Fitting a nanobody to a lipocalin-like domain

The site on this lipocalin-like domain-containing protein from Mucilaginibacter poses a problem of mixed chemistry. It is built mostly of strands, where small residues lie among charged and hydroxyl-bearing ones, so a binder must cover the surface while satisfying the polar groups it buries. All structures and binding effects here come from calculation, not from experiment.

Target: MKTILKIILLPISLWTACTSNKTTGFTPGTYVNHAESTYSVADDTLKISADYQITRRTTYHRTNGQPKHLTKHFTGVWDENKQVLTLTQTGTVLLFRPAEKTLLLGNSIYRKIN

Starting nanobody: EVQLLESGGGLVQPGGSLRLSCAASGRTFSLEGMGWFRQAPGKGREFVATIEWRDGKTYYGDSVKGRFTISRDNSKNTAYLQMNSLRAEDTAVYYCAAADSDIFPPDKETFFAYWGQGTQVTVSS

A model of the two together, with the target as the first chain:
């Protein structure tokens, strides 16, 4: 009985693995960070697509300065075992923590908002 | 892509001096700034100093202002951190960092795209 169920579940698990390509989608989404210091305030947004294209939008201003806006685009390579996305242009590593709904860029925590 | 090679760390007595160097190689034409961040055991990474590459403007963390001086040699693609009047609390791994964006917050580590492997500075009697 249990052995037959295990055998039957293997094909279903393979079929589920094909459909879970859509559900391995924690990494795609929008991630935000707000950081303040003596010199500046920065609001930073990482938008990550399902094909691991990244748009980084930053709004920052220096103390007594006007807001400035920057948009940059990157391509990422995903490592499922390490849960990291490496940006090909710079070698920057984004470490994903699905249980916490965050990613790390260096020591900075970006929280997933959608 | 840019690679950073750090040097100049070591052991020094309180009140002493050290000079750190960070040489950039690779696609250095995109270099907009270089700086240092440091991490003491059990602490987060702390901003030390940044220099803007094109105009030479400098920025310092409050704990090092007046004691540390950042400078650059554009012909060698190298930044230097002169550390004077060293104290025990300056003990840390010092990481060189580089920015490739023409707009970057000088004291926010996430806007520095390239990082060295770090060099140990130990201030001990």
């Amino acid at each position: 009985m249990k052995t037959i169920l295990k055998i039957i579940l293997l094909p279903i698990s393979l079929w589920t693995a094909c459909t879970s390509n859509k559900t391995t989608g924690f990494t795609p989404g929008t991630y935000v960070n707000h950081a303040e210091s003596t010199y500046s305030v920065a609001d930073d947004t990482l938008k990550i697509s399902a094909d691991y294209q990244i748009t980084r939008r930053t709004t920052y201003h220096r103390t007594n300065g006007q807001p400035k806006h920057l948009t940059k685009h990157f391509t990422g390579v995903w490592d499922e075992n390490k849960q990291v996305l490496t940006l090909t242009q710079t070698g920057t590593v984004l470490l994903f923590r699905p249980a916490e709904k965050t990613l790390l860029l260096g020591n900075s925590i970006y929280r997933k908002i959608n | 892509e840019v690679q950073l090679l750090e040097s100049g760390g070591g052991l020094v007595q309180p009140g002493g001096s050290l000079r750190l160097s960070c040489a950039a190689s690779g696609r250095t034409f995109s270099l907009e700034g270089m700086g240092w961040f440091r991490q003491a055991p059990g602490k987060g990474r702390e901003f030390v100093a940044t220099i803007e590459w094109r105009d030479g403007k400098t920025y310092y963390g409050d704990s090092v202002k007046g004691r540390f001086t950042i400078s650059r040699d554009n012909s060698k693609n190298t930044a230097y951190l002169q550390m004077n009047s060293l104290r025990a609390e300056d003990t840390a791994v010092y990481y060189c960092a580089a920015a490739d964006s023409d707009i970057f917050p000088p004291d926010k580590e996430t806007f520095f795209a390239y990082w060295g492997q770090g060099t140990q500075v130990t201030v001990s009697s």

Residues are numbered sequentially along each chain, without an antibody numbering scheme. Each variant is compared with the template, the best design so far. Mutations are always in the binder, and lie in its CDR3 loop unless stated otherwise.

Q: What do E109D and T110Q do together?

A: Predicted affinity increases greatly, and this variant becomes the template. Thr110 hydrogen-bonds to target Arg56 and rests against target Leu105. Gln110 keeps the backbone bond to Arg56, while its longer amide side chain bonds to target Asn33 and Ser108. Asp109 loses the glutamate's bond to the target Asn107 backbone. The contacts point to glutamine, though this pair cannot separate the two effects.

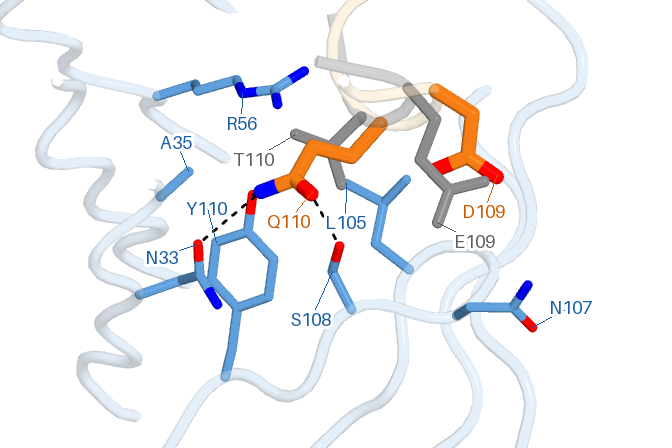
E109D and T110Q near target Asn33, Arg56, Asn107 and Ser108, with old side chains gray, new ones orange and target residues blue. Throughout, dashed lines are the polar contacts of just the one model drawn; the text follows the consensus of the predictions, so the two can differ.

Q: What is the effect of P105F?

A: It is predicted to be highly advantageous and is carried forward. Proline touches only target Tyr60, whereas phenylalanine spreads over target Ala35, Glu36, Ser37, Ser40, Val41 and Ala42. These mostly small residues probably leave room for a flat ring to bury considerable surface.

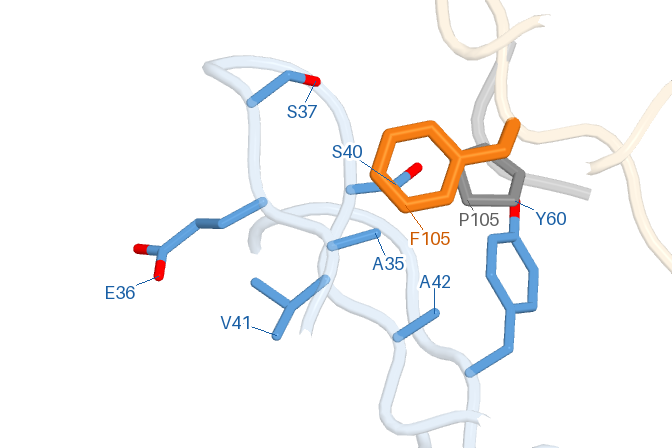
P105F with target Ala35, Ser37, Ser40, Ala42 and Tyr60.

Q: How does F104Y fare?

A: Predicted affinity decreases sharply. Both residues bond to target Tyr60 through their backbone, and the added hydroxyl finds no target partner. Neighboring contacts rearrange, with gains as well as losses, and do not clearly explain the drop.

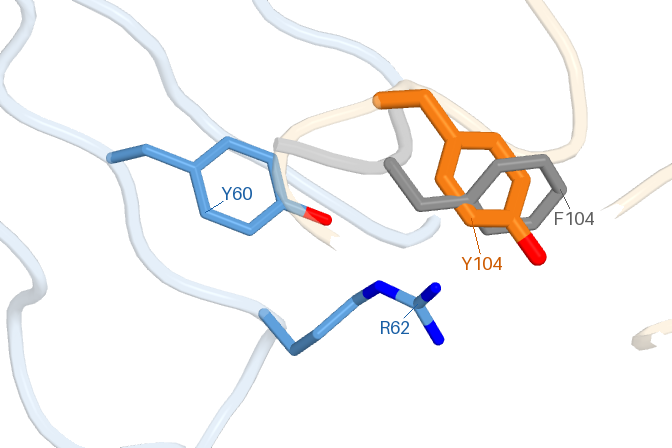
F104Y beside target Tyr60 and Arg62.

Q: What follows from combining F105A and P106L?

A: The pair is predicted to be severely damaging. Ala105 gives up the ring's broad footprint, Leu106 loses the proline's contact with target Tyr39, and the binder shifts on the target. Lost packing and a less rigid loop could both contribute.

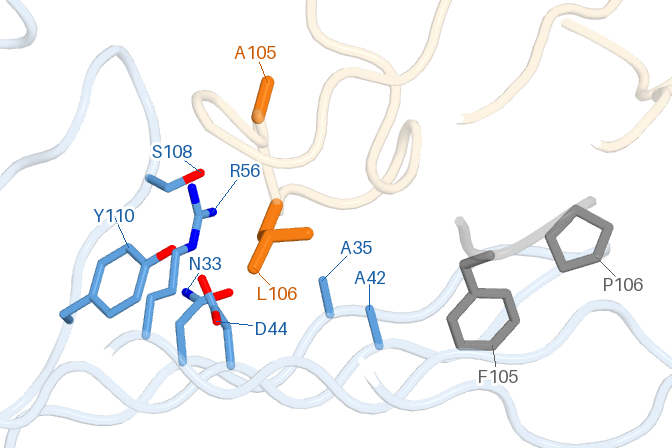
F105A and P106L near target Ala35, Ala42 and Arg56, with the old binder laid onto the new pose.

Q: What does F104V do?

A: Predicted affinity increases, giving a new template. Valine packs against target Tyr60, and its backbone bond moves from that residue to target Ser40. Binder Ser101 and Asp102 gain hydrogen bonds to target Lys72 and Tyr60, respectively, although binder Ile103 loses packing. The compact side chain may let the loop settle better.

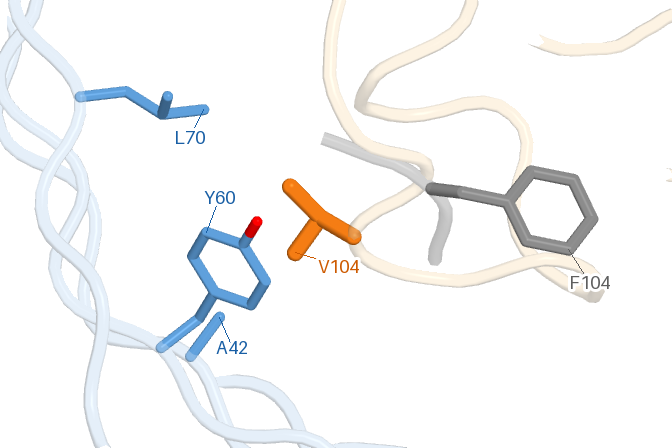
F104V with target Ala42, Tyr60 and Leu70.

Q: And I103Y?

A: This mutation is predicted to be damaging. Tyrosine keeps the backbone bond to target Arg62 and adds packing against it. However, binder Tyr59 loses its bond to that arginine and binder Asp102 leaves target Tyr60, so the ring seems to cost its neighbors more than it contributes.

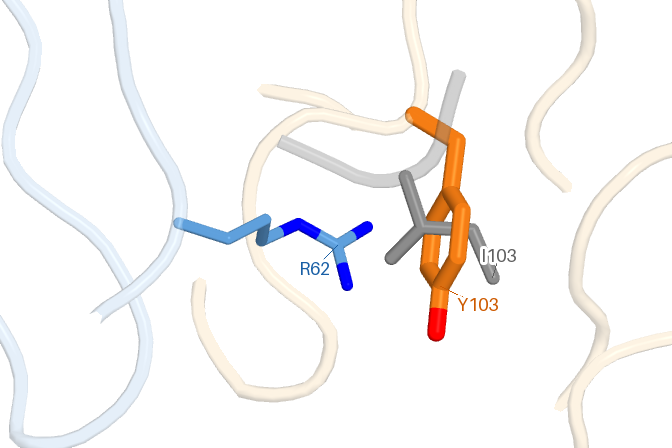
I103Y beside target Arg62.

Q: What happens with I103Q and D107Q?

A: There is a large decrease in predicted affinity. Gln103 loses the backbone bond to target Arg62, and Gln107 touches target Ser37 without the aspartate's hydrogen bond. The bonds from binder Ser101, Asp102 and Val104 also disappear, suggesting a wider disturbance that cannot be assigned to either mutation alone.

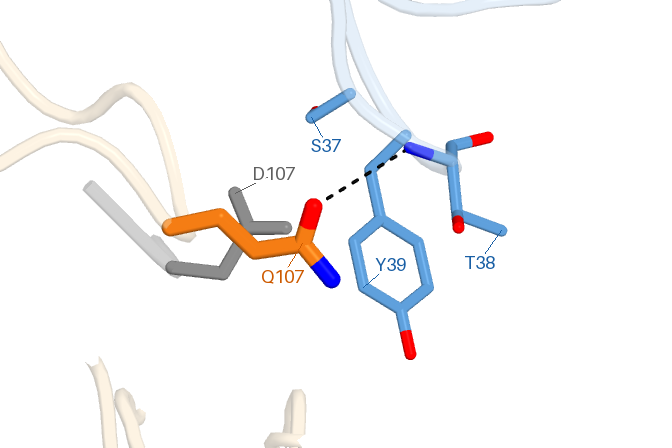
D107Q with target Ser37, Thr38 and Tyr39.

Q: How do Q110N and A113P compare with the template?

A: Predicted affinity decreases. Asparagine retains the bonds to target Arg56, Ser108 and Tyr110 but loses target Asn33, plausibly because it is shorter. Pro113 engages target Thr90 and Thr92, which alanine only grazes, yet the pair as a whole loses ground.

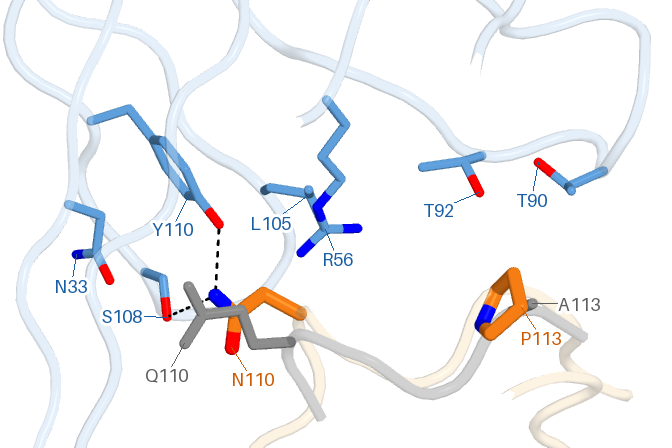
Q110N and A113P with target Asn33, Thr90, Thr92, Ser108 and Tyr110.

Q: What comes of F111W?

A: It is predicted to be very damaging. Phenylalanine lies against target Asp44, Arg56 and Thr58, while the tryptophan variant has no reliable modelled placement. The larger ring may not fit, but there are no dependable contacts to confirm this.

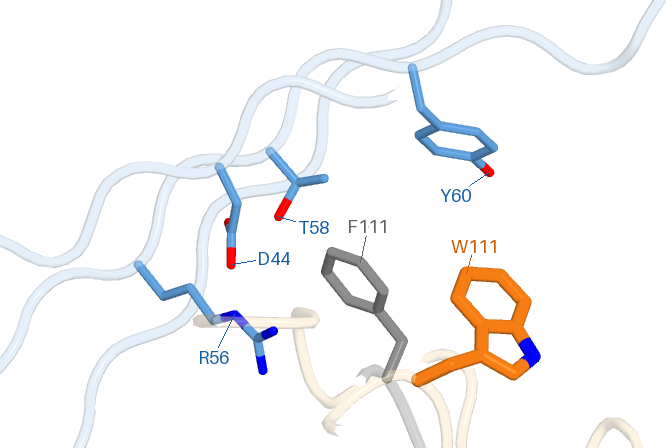
F111W near target Asp44, Arg56 and Thr58, with the variant laid onto the template's pose.

Q: What about F29S, in CDR1, with V104Y?

A: Predicted affinity falls steeply. Neither residue at binder position 29 makes lasting contact with the target. Tyr104 extends valine's packing to target Ser40 and Arg62, but binder Tyr59, Ser101 and Asp102 lose hydrogen bonds. This fits the earlier result for tyrosine here, although Ser29 could also affect the nanobody's own fold.

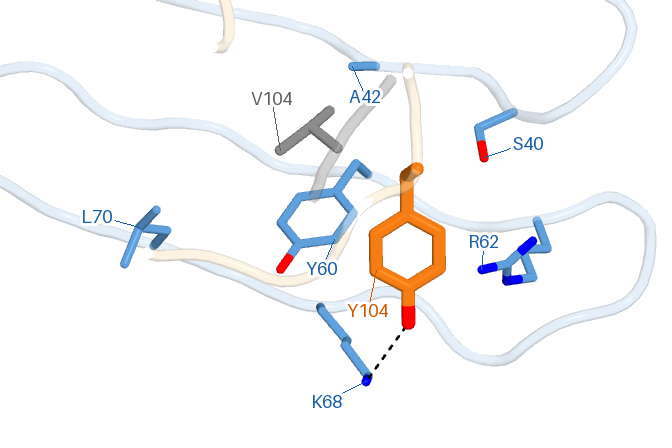
V104Y with target Ser40, Tyr60 and Arg62.

Q: What does F105Y bring?

A: It is predicted to be tolerated, with no clear gain, so phenylalanine stays. Tyrosine covers the same patch and adds hydrogen bonds to the backbone of target Ala35 and Ala42. These may merely repay the cost of stripping water from the hydroxyl.

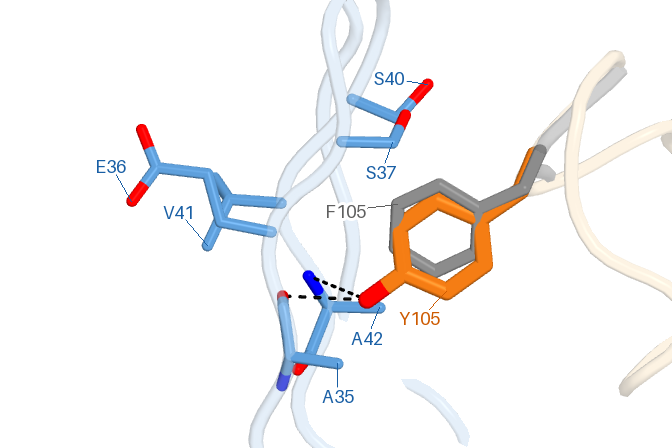
F105Y against target Ala35, Ser37, Ser40 and Ala42.

Q: How does the binder respond to D109T?

A: Predicted affinity is essentially unchanged, and the template stands. In this template, Asp109 touches target Gly106 and hydrogen-bonds to target Asn107. Threonine holds neither contact, which suggests that this target loop contributes little.

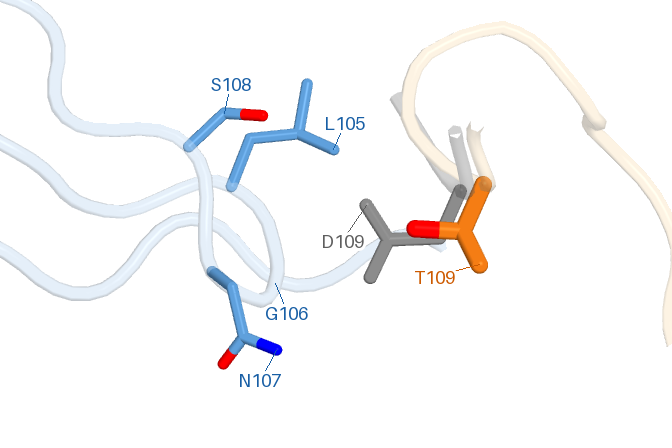
D109T beside target Gly106 and Asn107.

Q: What is the effect of Y59F, in CDR2?

A: The mutation is predicted to be neutral and is not kept. Phenylalanine preserves the packing on target Tyr39 but cannot hydrogen-bond to target Arg62. The hydroxyl therefore appears dispensable.

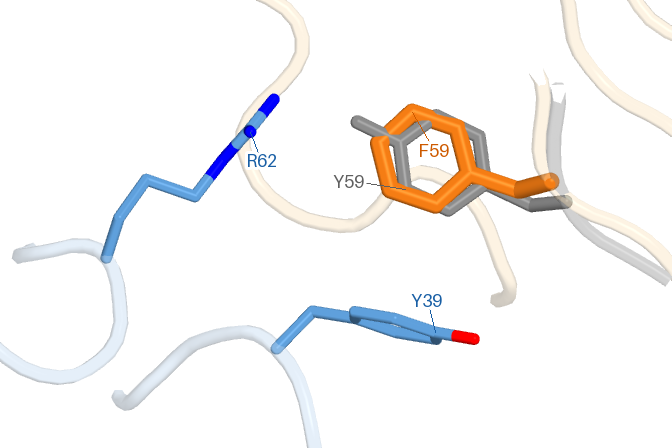
Y59F with target Tyr39 and Arg62.

Q: How does K108R fare?

A: Predicted affinity decreases greatly, even though the charge is conserved. Lysine rests on target Ala35 and Ser37, and arginine keeps only Ala35. That small loss hardly explains the outcome, though the broader guanidinium group may be awkward to accommodate.

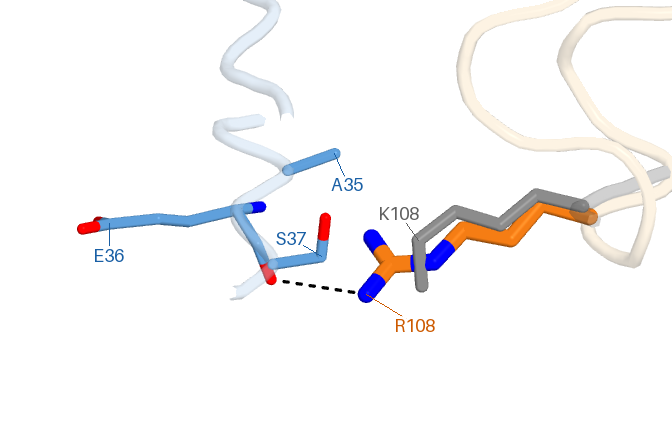
K108R near target Ala35, Glu36 and Ser37.

Q: What results from D107Q with F111Y?

A: Together they are predicted to be damaging. Gln107 here preserves the aspartate's contacts with target Ser37 and Tyr39. Tyr111 keeps the phenylalanine's packing and adds target Ala42, but forms no hydrogen bond to the target. Binder Phe105 and Lys108 each lose some packing, and the cause remains unclear.

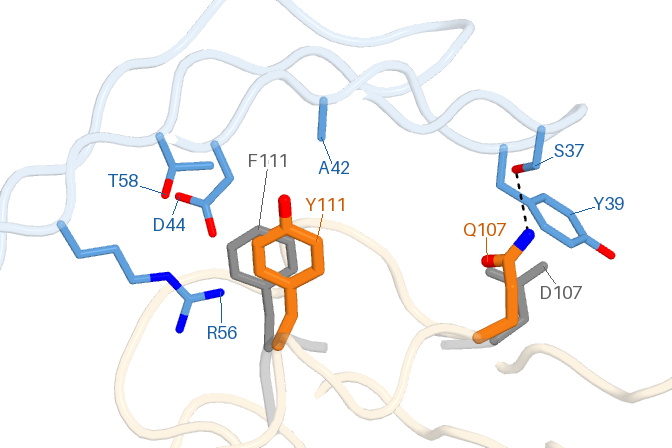
D107Q and F111Y with target Ser37, Tyr39, Asp44, Arg56 and Thr58.

Q: What does Y59S do in CDR2?

A: A large loss of affinity is predicted, and the binder can no longer be placed with confidence. Serine lacks the ring that meets target Tyr39 and the reach to bond with target Arg62. Since phenylalanine is tolerated, the ring is probably what matters.

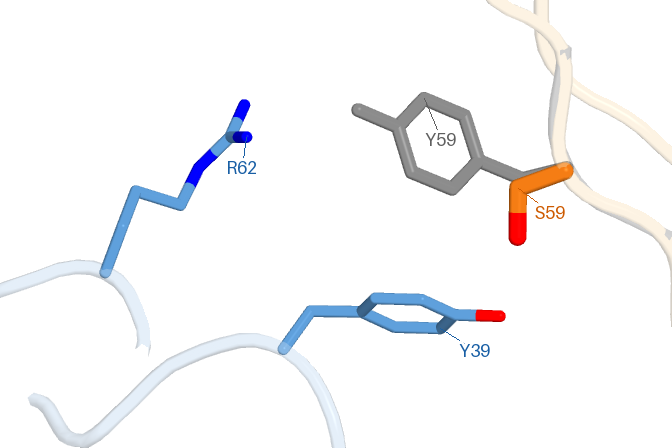
Y59S near target Tyr39 and Arg62, with the variant laid onto the template's pose.

Q: What happens with D109E, which restores the starting residue?

A: Predicted affinity holds steady, and the template is retained. Glutamate only brushes target Asn107, losing the aspartate's hydrogen bonds. This indifference suggests that T110Q supplied most of the first variant's gain.

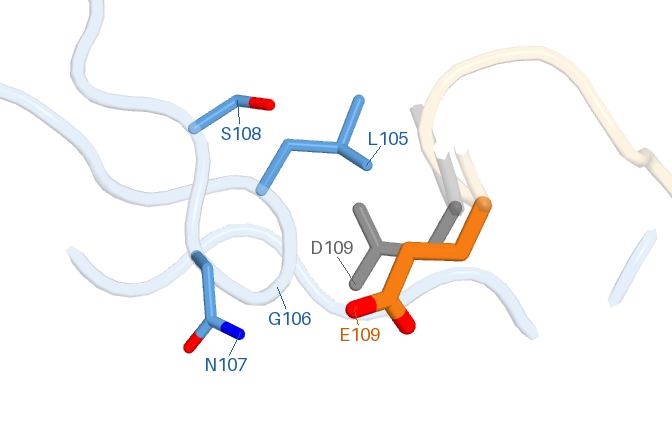
D109E beside target Gly106 and Asn107.

The best design carries F104V, P105F, E109D and T110Q. Its modelled interface is confident, and its predicted affinity is far above that of the starting nanobody.

Final nanobody: EVQLLESGGGLVQPGGSLRLSCAASGRTFSLEGMGWFRQAPGKGREFVATIEWRDGKTYYGDSVKGRFTISRDNSKNTAYLQMNSLRAEDTAVYYCAAADSDIVFPDKDQFFAYWGQGTQVTVSS

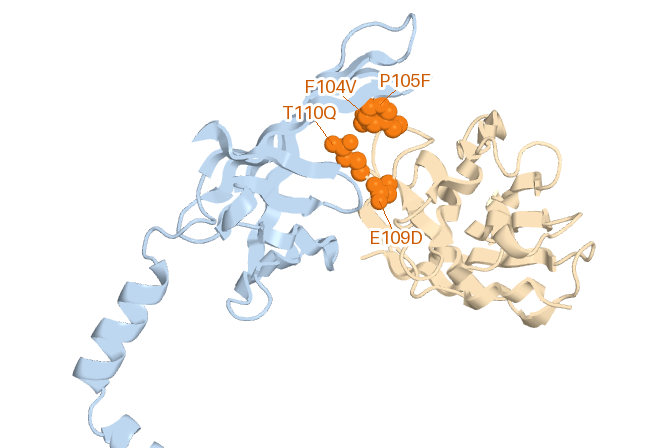
The final complex, with the target pale blue, the binder pale orange and the mutated side chains as orange spheres.

The predictions favor an interface carried mainly by CDR3. Binder position 105 needs phenylalanine or tyrosine to cover the patch around target Ala35 and Ala42, next to a compact valine at 104 against target Tyr60. Glutamine at 110 suits the polar cluster of target Asn33, Ser108 and Tyr110. Phenylalanine is favored at 111, lysine at 108, and an aromatic ring at CDR2 position 59 against target Tyr39. Position 109 accepts aspartate, glutamate or threonine.

The predictions argue against tyrosine at binder positions 103 and 104, arginine at 108, tryptophan at 111 and serine at 59. Pro106 and Asp107 are sensible to keep, although they are changed only in pairs with other residues. Throughout, an added contact is best judged alongside what its neighbors lose.